The target was the putative monooxygenase YcnE from Alphaproteobacteria.

Target sequence: MIGICAQFTIQDGKAAEFEAMLTEFVTTVKAKEPGATVYQLCKNAKAENEYFMLELYADQAALDAHGKTDHMAALVAKIGQFLAGPPKLVQGPALF

Starting minibinder sequence: SKQEALKKKMIELFKKAKPETKAEMREYMAENGFVITEEEDEEQLQEALRNATPHTLAFFYLALKPLNQ

This is the structural model for those sequences.
């Protein structure tokens, strides 16, 4: 399995619209990608405009498929206007 | 392919970027295991984009696009 934490910092005043867009996206991932065994958007409890996605993929093929989906391409086309800076990405093999 | 179109767009965005934006992108890619030097930046960018997974490629694009705004 492959674990990922993706952190997003959102521009002031855009958090509600970002949450709505990401809720729809997460719903799509859960419906269409059984290989994404964990896919959960979280809000930083101590920072208003900070979010992180907790992700777990069954294998490398599942992660590669996620990156190639039409819904991922659509998100990438829209999400940049919400970001206050580069998203942070940490990833690696699951130990268990 | 969608991945090749994305890579071409990223190369164009990087070429047009201000020096400070290029420096920030080099640091971002280095944190993700891809070394880009100022001297060979375009060639090394092309190699990094060739070797990145589709998921990592998307994140490189998301980092590069806001840095140009």
């Amino acid at each position: 399995m492959i674990g990922i934490c993706a952190q997003f910092t959102i521009q002031d005043g855009k958090a509600a619209e970002f949450e709505a867009m990401l809720t729809e996206f997460v719903t799509t991932v859960k419906a269409k990608e059984p290989g994404a065994t964990v896919y959960q958007l979280c809000k930083n409890a101590k920072a208003e405009n900070e979010y992180f996605m907790l992700e777990l993929y069954a294998d490398q093929a599942a992660l590669d498929a996620h990156g190639k989906t039409d819904h991922m391409a659509a998100l990438v086309a829209k999400i940049g206007q919400f970001l206050a800076g580069p998203p942070k990405l940490v990833q690696g093999p699951a130990l268990f | 392919s969608k991945q090749e179109a994305l890579k071409k767009k990223m190369i164009e965005l990087f070429k047009k970027a201000k020096p400070e934006t290029k420096a920030e992108m080099r640091e971002y890619m280095a944190e993700n295991g891809f070394v880009i030097t100022e001297e060979e930046d375009e060639e090394q960018l092309q190699e990094a984009l060739r070797n990145a997974t589709p998921h990592t490629l998307a994140f490189f694009y998301l980092a590069l696009k806001p840095l140009n705004q």

Nothing here was measured: every structure and every effect on binding is a computed prediction.

The first step made the mutation T53S in a binder loop, where Thr53 only grazed the target's Gln60 and Asp64. The predicted affinity with T53S roughly equaled that of the starting design, which remained the baseline. Ser53 brushed the same residues, suggesting that the threonine methyl group contributed little.

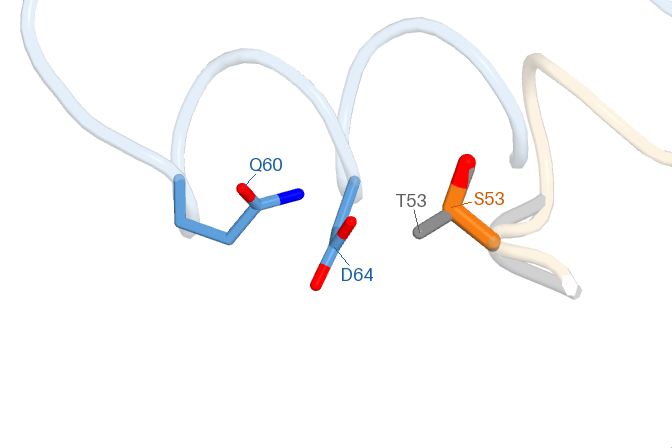
Close-up of T53S, with the old side chain in gray, the new one in orange and target residues Gln60 and Asp64 in blue. Dashes in these pictures mark polar contacts in a single prediction; a bond that most other predictions lack is treated as absent in the text.

P54G replaced a proline in the binder's fourth helix that rested against target Asp64, Gly67 and Lys68. In the modelled complex, the variant bound about as favorably as the baseline, and it was not kept. Gly54 only skimmed Gly67 and Lys68, and binder Thr56 lost its hydrogen bond to target Gln91. New contacts from the first helix may have compensated: binder Lys2 met target Ala73, while binder Gln3 met Lys68 and hydrogen-bonded to the Gly67 backbone.

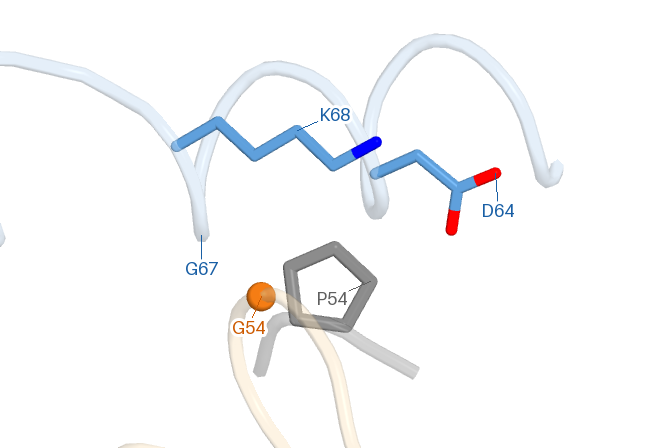
P54G beside target Asp64, Gly67 and Lys68.

The next step combined Y61V, L62I and A63W in the fourth helix. Tyr61 had touched target Val76, Leu62 had touched target Val76, Ile79 and Pro87, and Ala63 had touched target Pro86. With these mutations, predicted binding got worse, and the baseline stood. The variant could not be placed reliably on the target, so contacts cannot explain the result. Beta-branched valine and isoleucine may have weakened the helix, or tryptophan may have been too bulky.

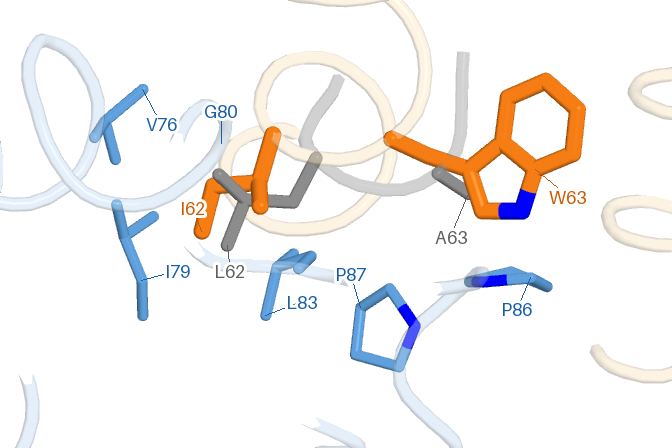
L62I and A63W near target Val76, Ile79, Pro86 and Pro87.

Q3L changed a first-helix glutamine that lay just within reach of target Gly67 and Lys68. Against the baseline, predicted binding was stronger, and Q3L was carried forward. Leu3 made no lasting contact with the target, so the gain had no direct explanation at the interface. Leucine favors helices and may have steadied the binder itself.

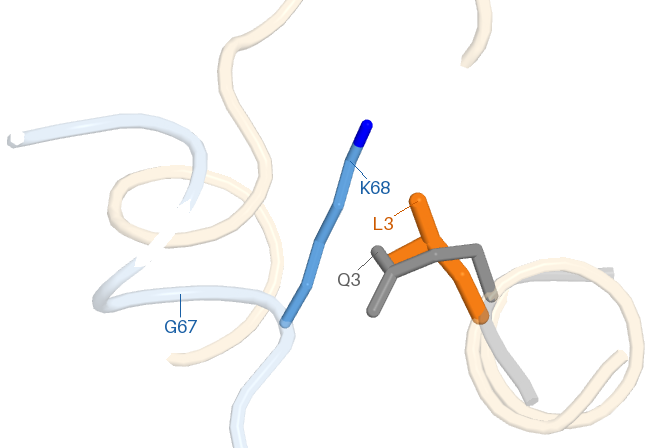
Q3L with target Gly67 and Lys68.

P66A replaced a fourth-helix proline that had no persistent contact with the target. The predicted affinity conferred by P66A exceeded that of the baseline, and the mutation was kept alongside Q3L. Ala66 settled against target Gly85 and Pro86, although binder His55 lost a contact with target His66. Proline cannot donate a backbone hydrogen bond, so alanine probably allowed a more regular helix that could lie along this target loop.

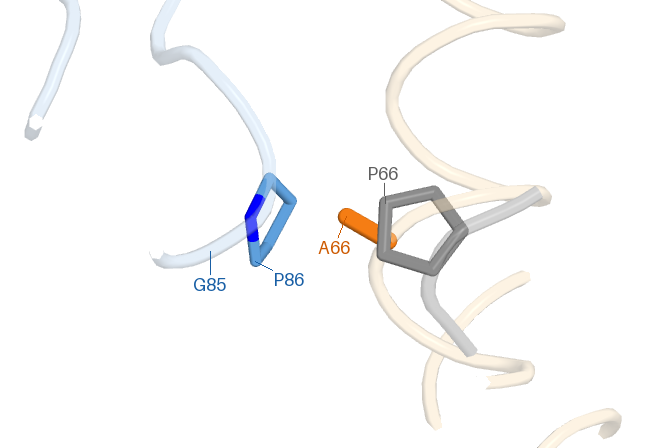
P66A beside target Gly85 and Pro86.

K2R, H55Y and T56L came together. Binder Lys2 had formed a salt bridge with target Asp70, binder His55 had touched target Ile4 and Leu63 and hydrogen-bonded to target Glu55, and binder Thr56 had hydrogen-bonded to target Gln91. In the modelled complex, this variant bound more favorably than the baseline, and all three mutations were adopted.

Arg2 kept the salt bridge and also lay against target Asp70 and Ala73. Tyr55 retained the histidine's partners, fitted closely against Glu55 and reached target His66 and Leu89, whereas Leu56 gave up the hydrogen bond and only grazed Leu89. A larger ring with a polar tip plausibly suited this mostly nonpolar site with its acidic residue, but this step could not apportion the credit.

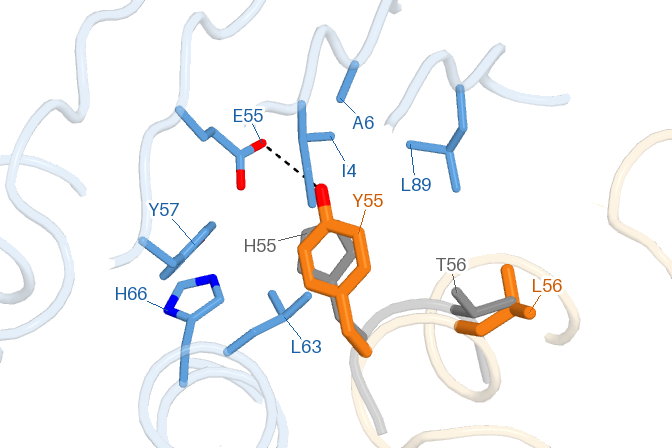
H55Y and T56L among target Ile4, Glu55, Leu63, His66 and Leu89.

Q69M altered the binder's C-terminal residue, which in the new baseline hydrogen-bonded to target Gln11 and the backbone of target Gly80 and Leu83. When it came to Q69M, predicted binding stayed about where it was, and glutamine was retained. Met69 found no stable partner. The lost bonds were probably worth little, as is common at exposed chain ends where water competes for them.

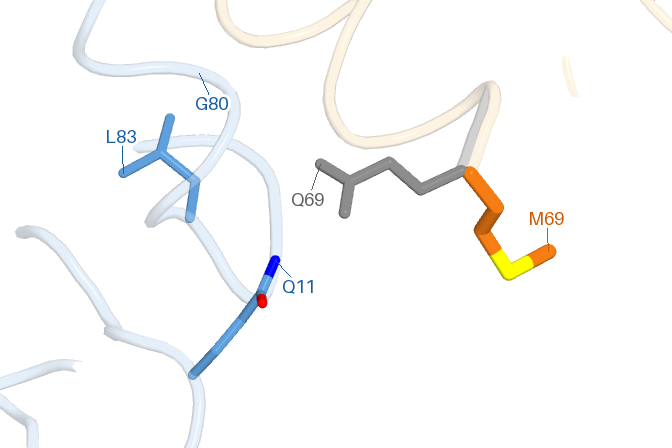
Q69M with target Gln11, Gly80 and Leu83.

P54G, Y55H and A66N were then combined. Pro54 had rested on target Gly67 and Lys68, Tyr55 had occupied the site around target Glu55, and Ala66 had met target Gly85 and Pro86. Against the baseline, predicted binding was weaker, and the set was dropped.

Gly54 only brushed Gly67, and His55 kept the hydrogen bond to Glu55 but did not reach target Leu89. Asn66 added a hydrogen bond to the backbone of target Leu83, yet binder Ala63 left Pro86 and binder Gln69 lost its bonds to target Gln11 and Gly80. Looser packing along the helix may have outweighed the new bond.

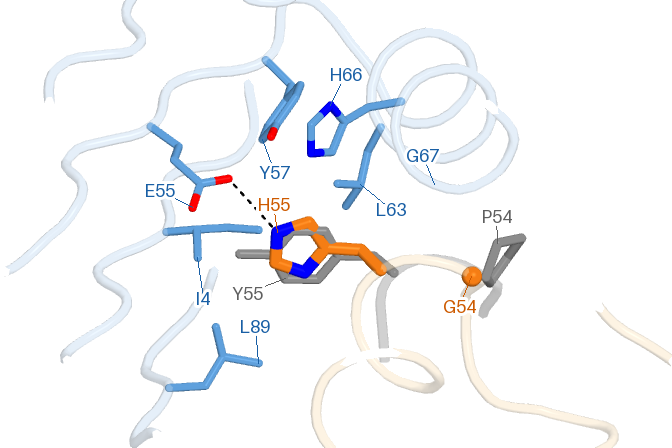
Y55H and P54G near target Ile4, Glu55, His66, Gly67 and Leu89.

P54G was next made alone on this baseline, removing the ring that lay against target Gly67 and Lys68. Its predicted affinity trailed that of the baseline, so proline stayed. Gly54 made only marginal contact with Gly67, and binder Tyr55 fitted less closely against target Glu55, though binder Leu62 gained target Leu83. The same mutation had been neutral in the starting design, perhaps because of compensating first-helix contacts that did not appear this time.

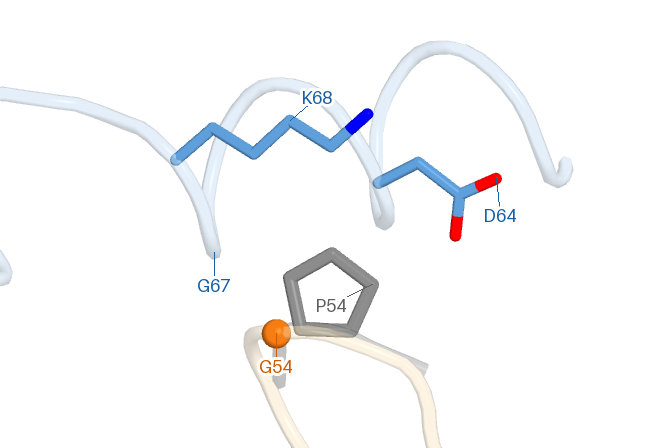
P54G with target Asp64, Gly67 and Lys68.

R2I replaced the arginine that paired with target Asp70 and leaned on target Ala73. In the modelled complex, the R2I variant bound about as favorably as the baseline, which was left unchanged. Ile2 kept only the contact with Ala73, implying that the salt bridge added little net benefit.

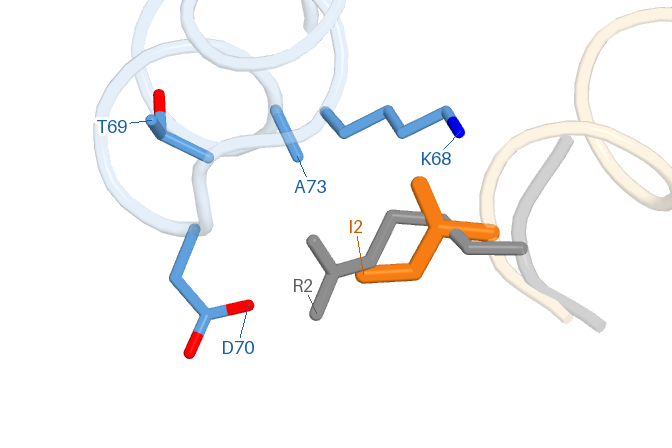
R2I near target Lys68, Thr69, Asp70 and Ala73.

R2N, Y55A and A66N followed. Arg2 had engaged target Asp70 and Ala73, Tyr55 had contacted target Ile4, Glu55, Leu63, His66 and Leu89, and Ala66 had met target Gly85 and Pro86. With this combination, predicted binding got far worse, and none of it was kept.

Asn2 scarcely reached the arginine's partners, and Ala55 only grazed target Leu63 and Gly67, while binder Pro54 gained target Asp64. Asn66 again bonded to the backbone of target Leu83, with the same losses at binder Ala63 and Gln69. Since position 2 had tolerated isoleucine and A66N had appeared in a milder decline, removing the tyrosine ring was the likeliest main cause, though it was not isolated.

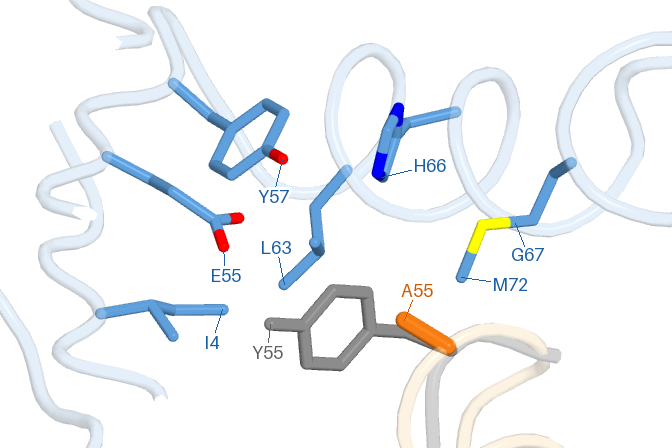
Y55A among target Ile4, Glu55, Leu63, His66 and Gly67.

F59M changed a fourth-helix phenylalanine that sat against target Ala6, Phe8, Pro87 and Leu89. Against the baseline, predicted binding was roughly equivalent, and Phe59 stayed. Met59 held Pro87 and Leu89 but not Ala6 or Phe8. Elsewhere, binder Pro54 gained target Asp64 and binder Ala66 lost target Pro86. A flexible nonpolar side chain apparently served this hydrophobic patch about as well as a ring.

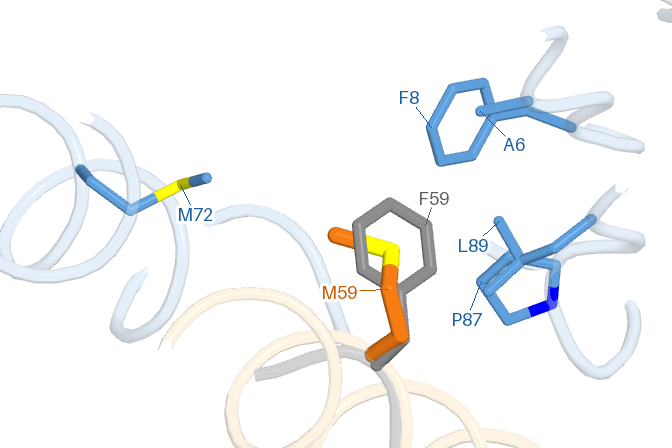
F59M with target Ala6, Phe8, Met72, Pro87 and Leu89.

Another step joined R2K, A5K and P54G. Arg2 had contacted target Asp70 and Ala73, Ala5 in the first helix had no regular target partner, and Pro54 had rested on target Gly67 and Lys68. The predicted affinity of this variant fell short of the baseline's, and it was set aside. Lys2 kept the salt bridge, Lys5 found no partner, and Gly54 only skimmed Gly67, while binder Leu62 gained target Leu83. The resemblance to P54G alone on this baseline suggested that glycine was enough to explain the decline.

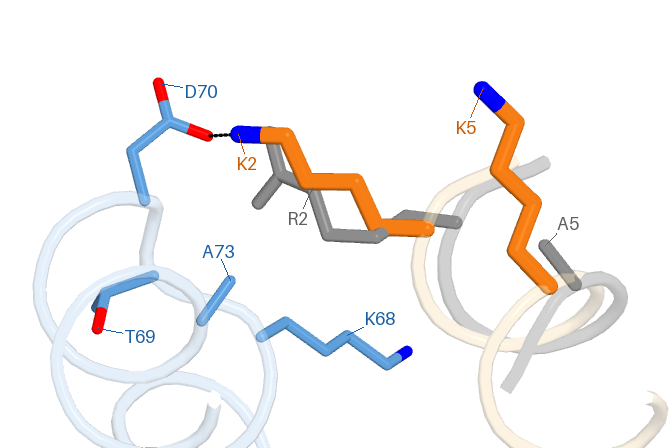
R2K and A5K with target Lys68, Thr69, Asp70 and Ala73.

Y55E replaced the tyrosine that hydrogen-bonded to target Glu55 and lay among target Ile4, Leu63, His66 and Leu89. In the modelled complex, the variant bound less favorably than the baseline and was discarded. The binder's new glutamate kept contact with Leu63 but sat close to the target's own Glu55. Repulsion between the negative charges probably compounded the loss of ring packing.

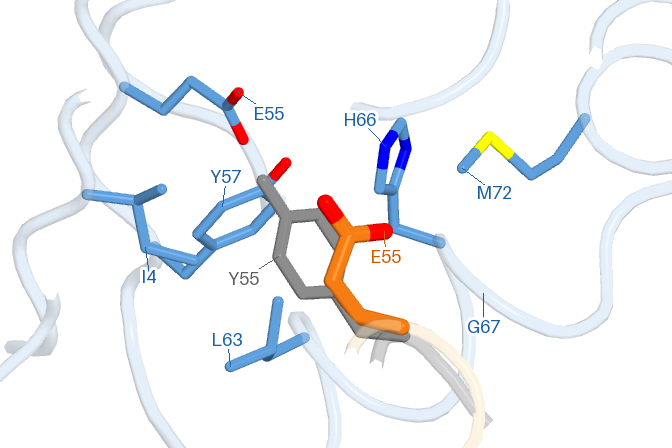
Y55E near target Ile4, Glu55, Tyr57, Leu63 and His66.

R2K alone restored the original lysine in place of the arginine touching target Asp70 and Ala73. For this mutation, predicted binding stayed about where it was, and Arg2 remained. Lys2 preserved the salt bridge without the extra packing, and binder Pro54 gained target Asp64. The earlier gain from K2R, H55Y and T56L therefore probably came from position 55, position 56 or both.

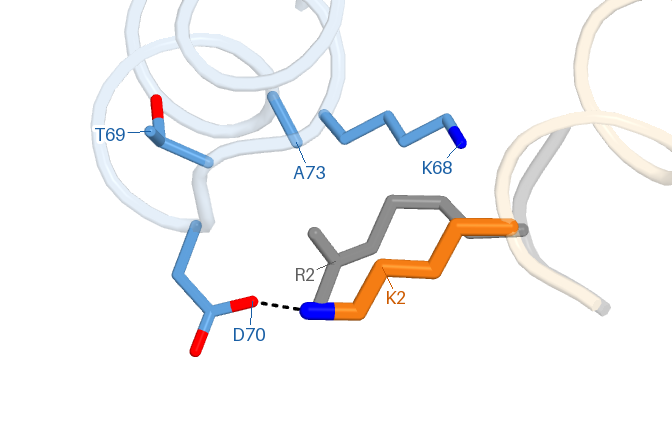
R2K beside target Asp70 and Ala73.

R2K was also combined with Y55K and F59K. Arg2 had paired with target Asp70, Tyr55 had filled the site around target Glu55, and Phe59 had covered target Ala6, Phe8, Pro87 and Leu89. Against the baseline, predicted binding was far weaker, and the mutations were dropped.

Lys2 kept its salt bridge, and Lys55 formed one with Glu55 while touching target Ile4, Leu63 and Leu89. Lys59 left Ala6, Phe8 and Pro87, lying against target Lys88 and Leu89 and hydrogen-bonding to the Leu89 backbone. Binder Pro54 gained target Asp64. With R2K neutral alone, the likely cost lay in exchanging aromatic rings for charges on a largely nonpolar surface.

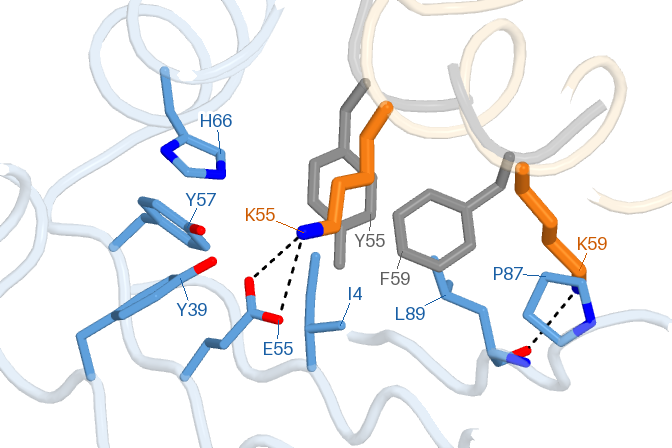
Y55K and F59K among target Ile4, Glu55, His66, Pro87 and Leu89.

P54G, Y55K and A66N changed the proline beside target Gly67 and Lys68, the tyrosine bonded to target Glu55, and the alanine against target Gly85 and Pro86. The predicted affinity conferred by these mutations trailed that of the baseline, which was retained.

Lys55 formed a salt bridge with Glu55, hydrogen-bonded to target Tyr39 and His66 and touched target Leu89, but lost target Ile4 and Leu63. Gly54 only grazed Gly67, and binder Phe59 gained target Lys88. Asn66 bonded to the backbone of target Leu83, again with losses at binder Ala63 and Gln69. Added polar bonds seemingly did not repay the lost packing, although no single mutation could be blamed.

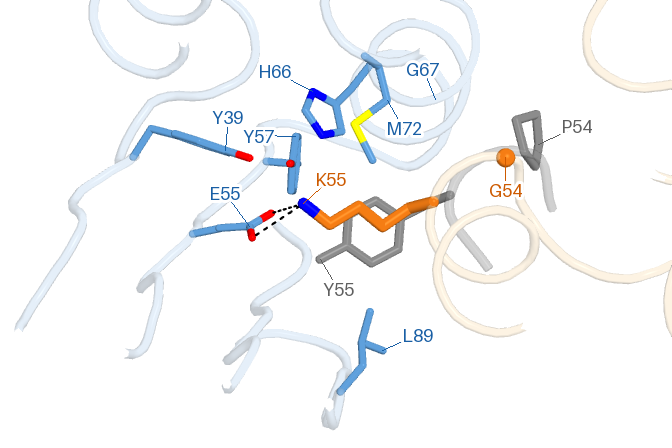
Y55K and P54G near target Tyr39, Glu55, His66, Gly67 and Leu89.

The best design overall carried K2R, Q3L, H55Y, T56L and P66A. It was predicted to bind far better than the starting design, and its interface was modelled with confidence.

Final sequence: SRLEALKKKMIELFKKAKPETKAEMREYMAENGFVITEEEDEEQLQEALRNATPYLLAFFYLALKALNQ

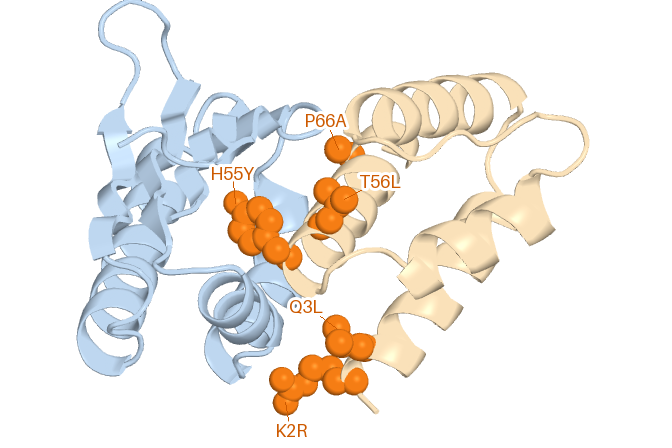
The whole final complex, with the target in pale blue, the binder in pale orange and the side chains that differ from the start as orange spheres.

The predictions favored an interface carried by the binder's fourth helix. At position 55 they preferred tyrosine, whose ring covered target Ile4, Leu63, His66 and Leu89 while it hydrogen-bonded to target Glu55. Position 59 suited a large nonpolar side chain, either phenylalanine or methionine. Proline was favored at 54, against target Gly67 and Lys68, but alanine did better than proline at 66, against target Gly85 and Pro86. Leucine at 3 helped without a lasting target contact.

Binder Tyr28, Tyr61, Leu62, Ala63 and Leu67 completed the modelled cover of target Val76, Ile79, Pro86 and Pro87, though none was varied alone. The salt bridge from binder position 2 and the hydrogen bonds from position 69 appeared dispensable. The predictions disfavored glutamate at 55 and, in the improved binder, glycine at 54. On the less direct evidence of combined mutations, they also argued against alanine or lysine at 55, lysine at 59, asparagine at 66, and Y61V, L62I and A63W together. Overall, they favored a regular helix with close nonpolar packing over extra polar bonds gained at the expense of that packing.